Target, the N-terminal domain of a Bacillus RapH protein: MLESYIYKKERIPYEVLISKLNTWYTTIRKNMIDETKKKKSKIESLLEEVEMKQEVLLYYQLLDFRHELMLIYLRSKDV

Starting binder, a nanobody (VHH): QVQLVESGGGLVQVGGSLRLSCVVSGSTSSNLFIGWYRQAPGKRREMVADIFGKRRTKYAGSVKGRFTISRDNAKKTSYLQMNNVKPEDTGVYYCRLQYLGDYWGQGTQVTVSS

Modelled complex:
């Protein structure tokens, strides 16, 4: 029952949250450094306000891991 | 590799206070999902509190208003401030990191005495 997980008396539609994660993933895949950082910050703020399902948390963490790999790669190229 | 080390456990009198610490090493994530769990003898390990980011905290009903979870990202440390402790708070307290899997510390014993 989705309504049993309502946070702080407000609800963010699940589809909106997934769409934001998918958009963030796209910026990571395209190496859009500044846009990726902006999207990560917005997603983290949303995740502080919602009752996260495990699949959402996992997806966020996979993207966070991939984003960290991108940053490591870009640092190694600056040498 | 990721390692979690709890500290700060010990003997505390009923109504007293104790602060537990969990130091996380080996993680590069800036947003760690950290929890504190406890296990009394003969019981299942139960959630006490968790934290995501700076503001998202959740507490077990039995500790709400008495315990506070916090974190210091610069030190990669989570804290559990235990106030007004009760005999039922006795147990081994574990730190948990959830990041693409579960990581657990070794636990720290808390004993509440009268």
């Amino acid at each position: 029952m989705l309504e049993s997980y309502i946070y702080k008396k407000e609800r963010i539609p699940y589809e909106v949250l997934i769409s934001k994660l998918n958009t963030w993933y796209t910026t990571i895949r395209k190496n859009m450094i500044d846009e990726t950082k902006k999207k990560k910050s917005k997603i983290e703020s949303l995740l502080e306000e919602v009752e996260m399902k495990q699949e959402v948390l996992l997806y966020y963490q996979l993207l966070d891991f991939r984003h960290e790999l991108m940053l490591i790669y870009l640092r190694s190229k600056d040498v | 590799q990721v390692q979690l080390v709890e500290s700060g456990g010990g003997l505390v009198q009923v109504g007293g206070s104790l602060r537990l610490s969990c130091v996380v090493s080996g993680s590069t994530s800036s947003n760690l999902f950290i929890g504190w769990y406890r296990q009394a003898p003969g019981k299942r390990r139960e959630m006490v509190a968790d934290i995501f980011g700076k503001r998202r905290t959740k507490y077990a009903g039995s500790v709400k208003g008495r315990f506070t979870i916090s974190r210091d990202n610069a030190k990669k440390t989570s804290y559990l401030q235990m106030n007004n402790v009760k005999p039922e708070d006795t147990g081994v307290y574990y730190c948990r990191l959830q990041y693409l899997g579960d990581y657990w510390g070794q636990g720290t014993q808390v004993t509440v005495s009268s």

The site combines helical target residues, including Leu47, Glu48 and much of the stretch from Gln54 to Leu62, with loops at Lys9 to Arg11 and Val50 to Lys53. Residues are numbered sequentially along each chain, without an antibody numbering scheme. All structures here are computed, and every effect on binding is a prediction drawn from them, not a measurement. Each trial mutates the template, the best design so far.

## Trial 1: positions 52 and 99

Mutating phenylalanine 52 to glutamate and tyrosine 99 to leucine is predicted to weaken binding greatly. In the template, CDR2's Phe52 rests against target Leu47, Glu48, Met52 and Tyr60, while CDR3's Tyr99 lies on target Gln61 and hydrogen-bonds to Asp64. The variant cannot be placed reliably, but a carboxylate probably suits that largely hydrophobic patch poorly.

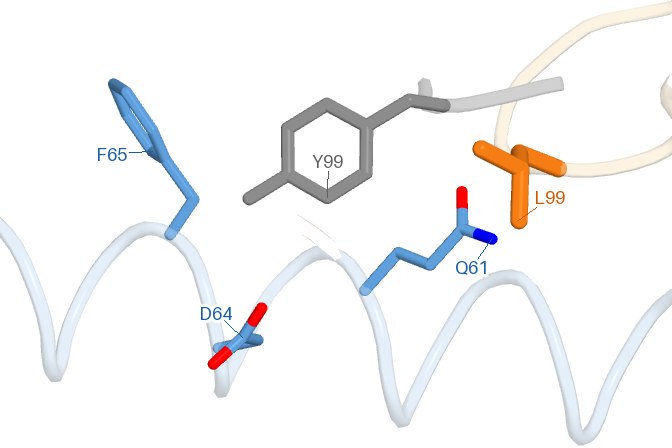
Tyrosine 99 to leucine, with the old side chain gray, the new one orange and target Gln61, Asp64 and Phe65 blue. These views use one predicted model apiece and draw its polar contacts as dashes; a bond that most other predictions lack is treated as absent in the text.

## Trial 2: positions 56 and 99

Arginine 56 to lysine with tyrosine 99 to asparagine brings a large predicted loss. The template's Arg56, in CDR2, contacts target Glu48 and Met52 and hydrogen-bonds to the Val50 backbone. Lysine keeps the charge with fewer hydrogen-bond donors, and asparagine lacks tyrosine's ring. Either could matter, since the new binding mode is uncertain.

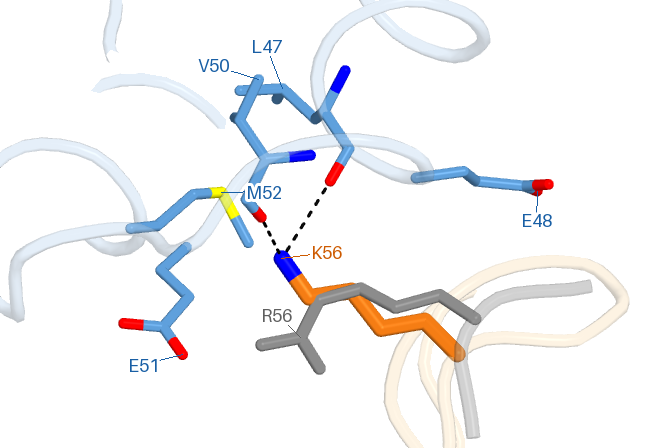
Arginine 56 to lysine, near target Glu48, Val50 and Met52.

## Trial 3: positions 29 and 32

With serine 29 to glycine and leucine 32 to tyrosine, both in CDR1, predicted binding is reduced. Glycine gives up Ser29's hydrogen bond to target Asp64, and Tyr32 only grazes target Gln61, where leucine had no lasting contact. Binder Asn31 gains contact with target Tyr60, and binder Arg56 a salt bridge to target Glu51, apparently without compensating.

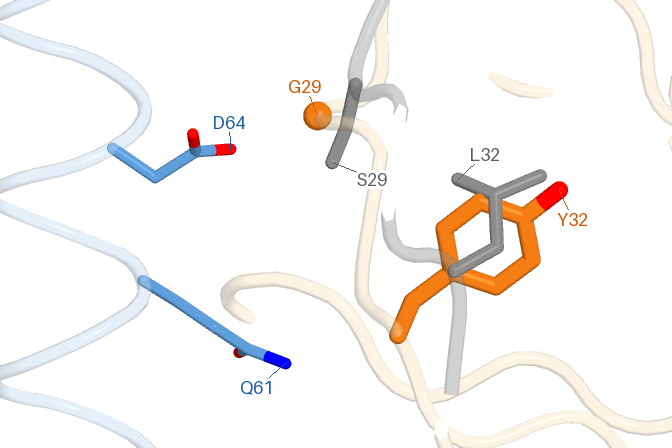
Serine 29 to glycine and leucine 32 to tyrosine, near target Gln61 and Asp64.

## Trial 4: positions 31 and 100

Changing asparagine 31 to tyrosine and leucine 100 to tyrosine makes the modelled interface deteriorate sharply. The template's Asn31 touches target Glu44. Its Leu100, in CDR3, nestles against target Gln61, Leu62 and Phe65 and hydrogen-bonds to Gln61 through its backbone. The larger rings may crowd these positions, though no dependable complex shows this.

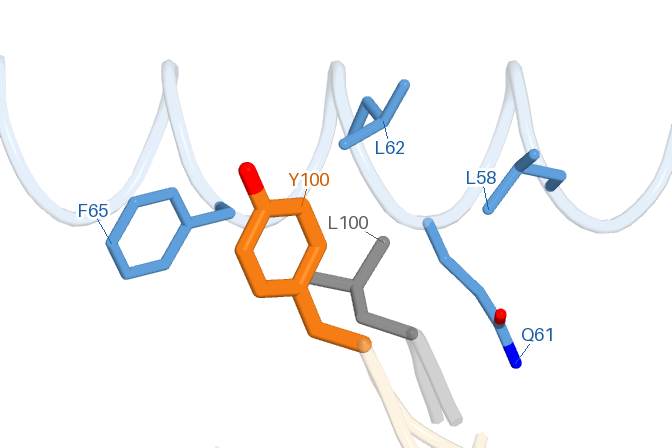
Leucine 100 to tyrosine, near target Gln61, Leu62 and Phe65.

## Trial 5: positions 98 and 100

Predicted affinity is lower with glutamine 98 to arginine and leucine 100 to isoleucine. The template's Gln98 hydrogen-bonds to target Gln54, lies against Leu57 and bonds through its backbone to Gln61. Arginine would bring charge near hydrophobic surface, and isoleucine branches closer to the backbone than leucine. Both explanations are tentative because the variant's position is unresolved.

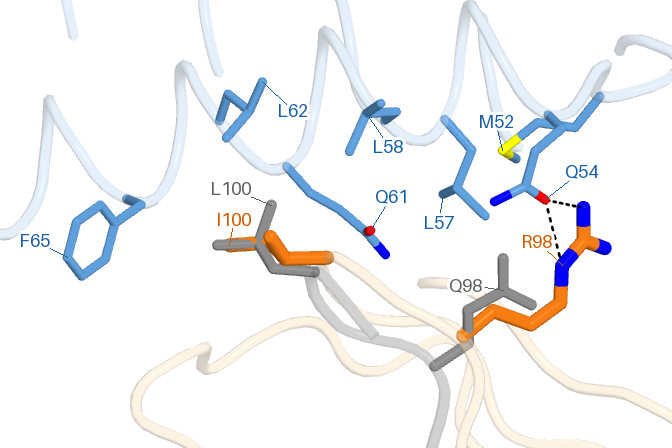
Glutamine 98 to arginine and leucine 100 to isoleucine, near target Gln54, Leu57, Gln61 and Leu62.

## Trial 6: positions 33 and 52

Phenylalanine 33 to glycine with phenylalanine 52 to leucine is predicted to weaken binding. The binder loses the ring covering target Leu57 and the one beside target Leu47, Met52 and Tyr60. No trustworthy arrangement emerges, plausibly because too little hydrophobic surface remains.

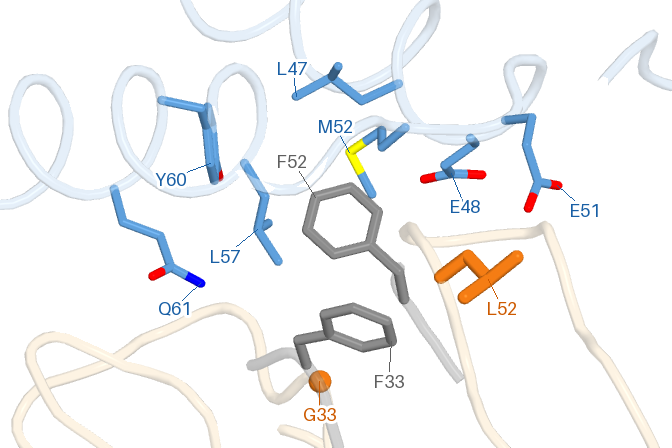
Phenylalanine 33 to glycine and phenylalanine 52 to leucine, laid onto the template's pose near target Leu47, Met52, Leu57 and Tyr60.

## Trial 7: positions 52 and 100

A large predicted loss follows phenylalanine 52 to isoleucine and leucine 100 to lysine. Isoleucine is hydrophobic but lacks Phe52's flat face, and lysine would put a charge beside target Leu62 and Phe65. Both template contacts may suffer, although the new ones cannot be established.

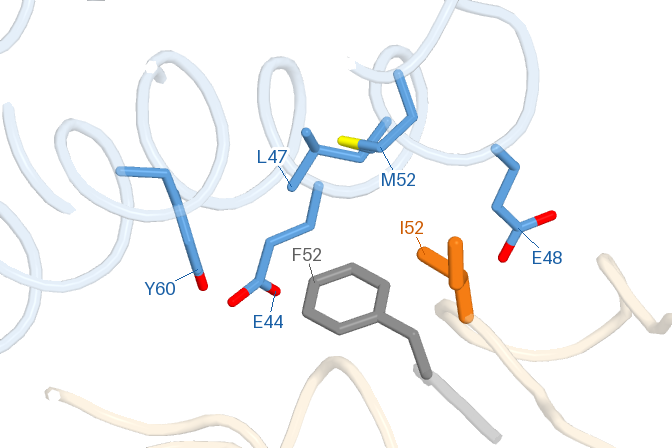
Phenylalanine 52 to isoleucine, near target Leu47, Met52 and Tyr60.

## Trial 8: positions 99 and 100

For tyrosine 99 to phenylalanine and leucine 100 to valine, predicted binding is reduced. Phenylalanine has no hydroxyl to offer target Asp64, and valine may fall short of target Leu62 and Phe65. Even these conservative mutations leave the binder's placement in doubt.

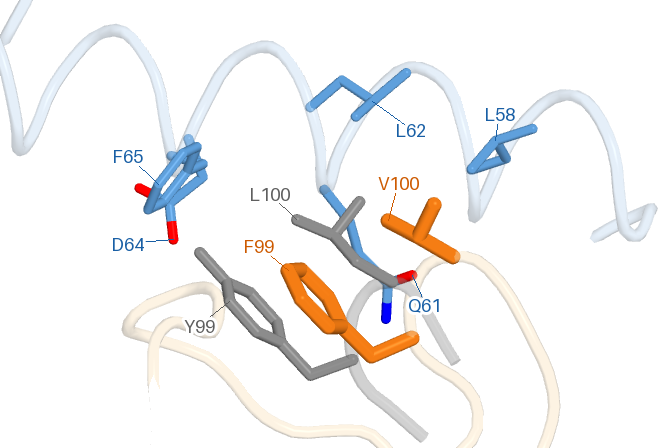
Tyrosine 99 to phenylalanine and leucine 100 to valine, near target Gln61, Leu62, Asp64 and Phe65.

## Trial 9: positions 99 and 100

Tyrosine 99 to serine with leucine 100 to tyrosine gives much lower predicted affinity. Moving the ring one position along probably preserves neither Tyr99's fit on target Gln61 nor Leu100's against target Leu62. The variant's own contacts remain uncertain.

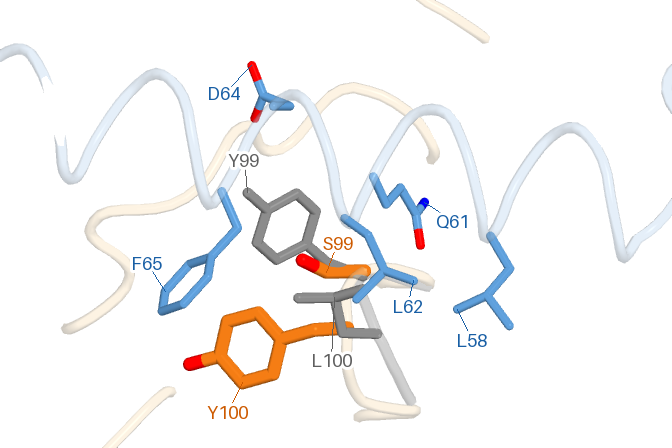
Tyrosine 99 to serine and leucine 100 to tyrosine, laid onto the template's pose near target Gln61, Leu62 and Asp64.

## Trial 10: positions 31 and 100

When asparagine 31 to leucine accompanies leucine 100 to aspartate, the modelled interface deteriorates markedly. Leucine removes a polar group beside target Glu44, while aspartate would be costly to bury against target Leu62 and Phe65. Without a credible complex, neither can be singled out.

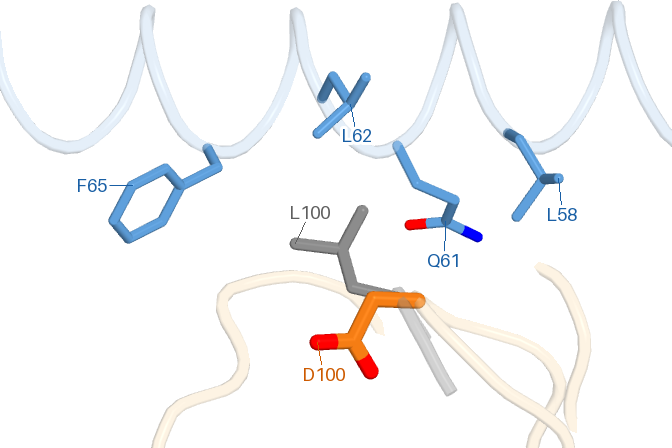
Leucine 100 to aspartate, near target Gln61, Leu62 and Phe65.

## Trial 11: positions 31 and 53

Asparagine 31 to glutamine with glycine 53 to serine is predicted to strengthen binding. Gln31 keeps the contact with target Glu44, and Ser53, in CDR2, hydrogen-bonds to target Glu48, which glycine scarcely reached. A hydroxyl suits that carboxylate and may contribute to the gain.

Elsewhere, binder Ser30 bonds to target Lys40, binder Phe33 reaches target Tyr60, and binder Phe52 trades target Glu48 for Leu57. Binder Tyr99 loses its bond to target Asp64. Both mutations enter the template.

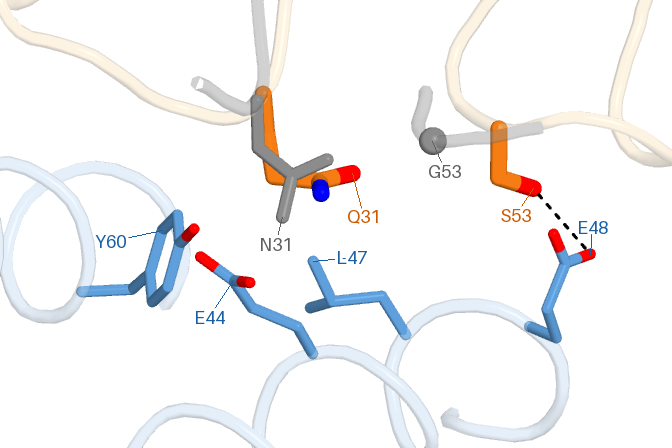
Asparagine 31 to glutamine and glycine 53 to serine, near target Glu44 and Glu48.

## Trial 12: positions 56 and 99

Predicted binding is greatly reduced by arginine 56 to isoleucine and tyrosine 99 to phenylalanine. In this template, Arg56 sits near the like charge of target Arg11 but hydrogen-bonds to the target backbone at Leu47 and Val50, which isoleucine's side chain cannot do. Binder Tyr99, now against target Gln61 and Phe65, has no hydrogen bond to lose. Position 56 is thus the likelier cause, although the variant has no reliable placement.

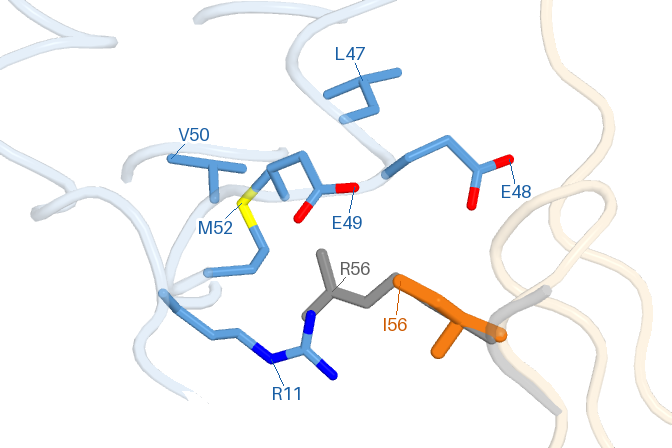
Arginine 56 to isoleucine, laid onto the template's pose near target Arg11, Leu47 and Val50.

## Trial 13: positions 29 and 98

Serine 29 to glycine with glutamine 98 to phenylalanine yields a predicted gain. Phe98 forfeits the hydrogen bond to target Gln54 but spreads across target Gln54, Leu57, Leu58 and Gln61, keeping its backbone bond to Gln61. A neutral ring plausibly suits these leucines better than glutamine or arginine. Unlike in trial 3, Ser29 is already only brushing target Asp64, so glycine probably costs little. Both mutations are carried forward.

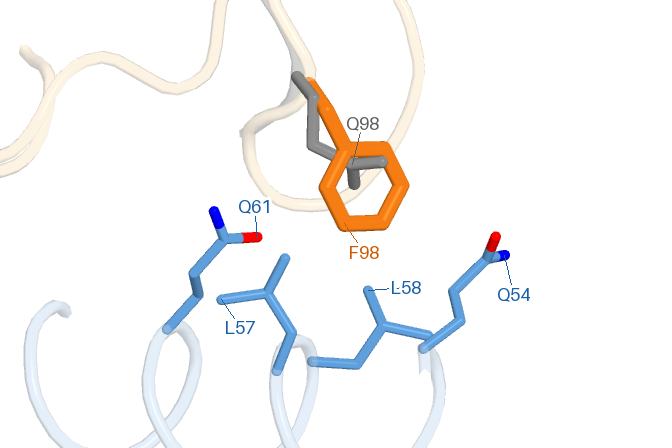
Glutamine 98 to phenylalanine, near target Gln54, Leu57, Leu58 and Gln61.

## Trial 14: positions 53 and 58

With serine 53 to glycine and lysine 58 to tyrosine, predicted affinity is lower. Gly53 loses the hydrogen bond to target Glu48, and neither residue at CDR2 position 58 holds a contact. The binder shifts, its Arg96 bonding to target Gln54 as its Gln31 leaves target Glu44. The missing serine is a plausible cause.

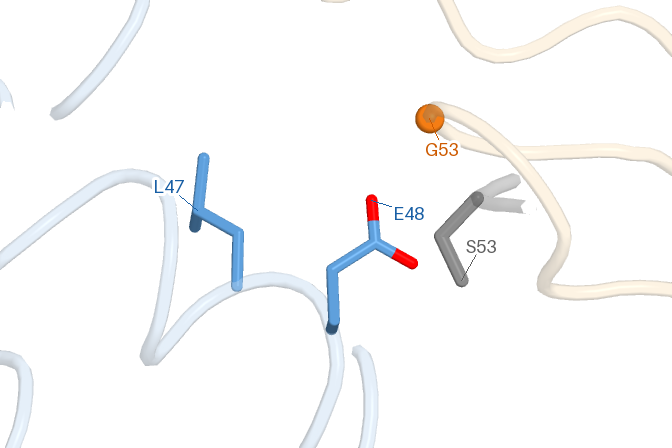
Serine 53 to glycine, near target Leu47 and Glu48.

## Trial 15: positions 32 and 56

The modelled interface improves with leucine 32 to tyrosine and arginine 56 to asparagine. Asn56 hydrogen-bonds to target Arg11 and to the target backbone at Val50 and Met52. A neutral amide may relieve the repulsion from Arg11 while still bonding to the loop, a combination neither lysine nor isoleucine offers. Binder Tyr32 only skims target Leu57 and Gln61, so its share is unclear.

The binder also repositions. Its Gln31 leaves target Glu44 and makes a backbone bond to Gln61, its Phe33 gains target Met52 and Lys53, and its Phe98 loses side-chain contact with target Leu57 and Gln61. The template takes both mutations.

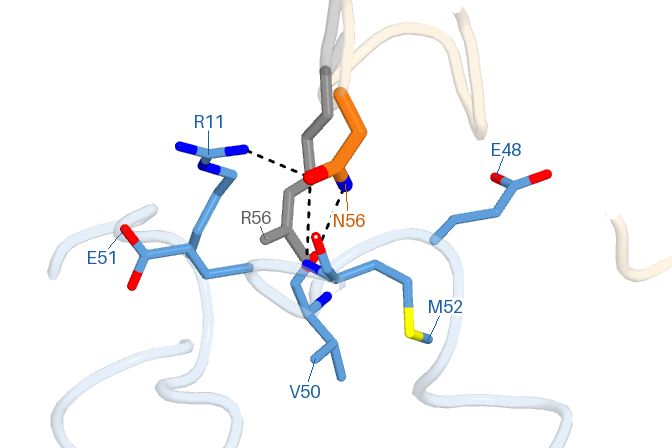
Arginine 56 to asparagine, with the old binder laid onto the new pose near target Arg11, Val50 and Met52.

## Trial 16: positions 53 and 58

On this template, serine 53 to glycine with lysine 58 to tyrosine produces a predicted loss. Tyr58 now contacts target Glu51 and bonds to the Met52 backbone, and binder Lys54 gains a backbone bond to target Glu48. However, Gly53 largely releases Glu48, binder Phe33 leaves target Lys53, and binder Asn56 loses its bond to target Met52. The new contacts seem to displace more useful ones.

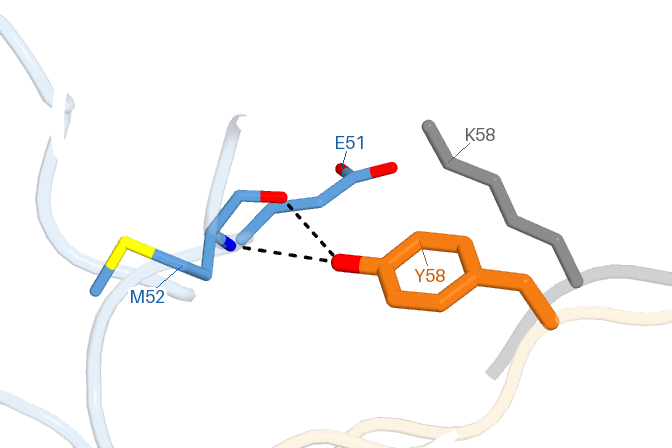
Lysine 58 to tyrosine, near target Glu51 and Met52.

## The final design and the target's preferences

The best design, from trial 15, carries Gly29, Gln31, Tyr32, Ser53, Asn56 and Phe98. Its predicted binding is greatly improved over the start, and its modelled interface is moderately confident.

Final sequence: QVQLVESGGGLVQVGGSLRLSCVVSGSTGSQYFIGWYRQAPGKRREMVADIFSKRNTKYAGSVKGRFTISRDNAKKTSYLQMNNVKPEDTGVYYCRLFYLGDYWGQGTQVTVSS

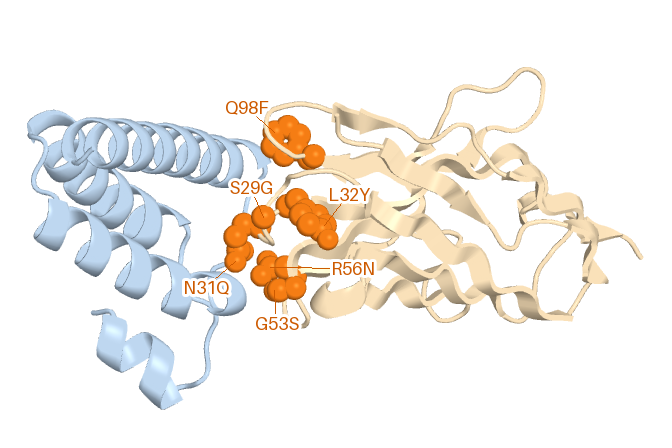
The final complex, with the target pale blue, the binder pale orange and side chains differing from the start as orange spheres.

Because all mutations came in pairs, individual preferences remain inferences. The predictions favor a hydrophobic center, with binder Phe33 and Phe52 over target Met52 and Leu57, binder Phe98 against target Gln54 and Leu58, and binder Tyr99 and Leu100 on target Gln61, with Leu100 also reaching Leu62. The binder's backbone at positions 31, 98 and 100 hydrogen-bonds to that same Gln61.

Around this center, they favor neutral polar side chains: binder Gln31 beside target Leu47 and Tyr60, Ser53 against target Glu48, and Asn56 bonding to target Arg11 and the loop backbone. The untested binder Arg55 and Arg96 add a salt bridge to target Glu49 and a hydrogen bond to target Gln54, respectively.

The predictions argue against charge at binder positions 52, 98 and 100, lysine or isoleucine at 56, and glycine at 53 paired with tyrosine at 58. They also favor leaving binder Phe52, Tyr99 and Leu100 intact, since every variant replacing one of them, even conservatively, has lower predicted affinity.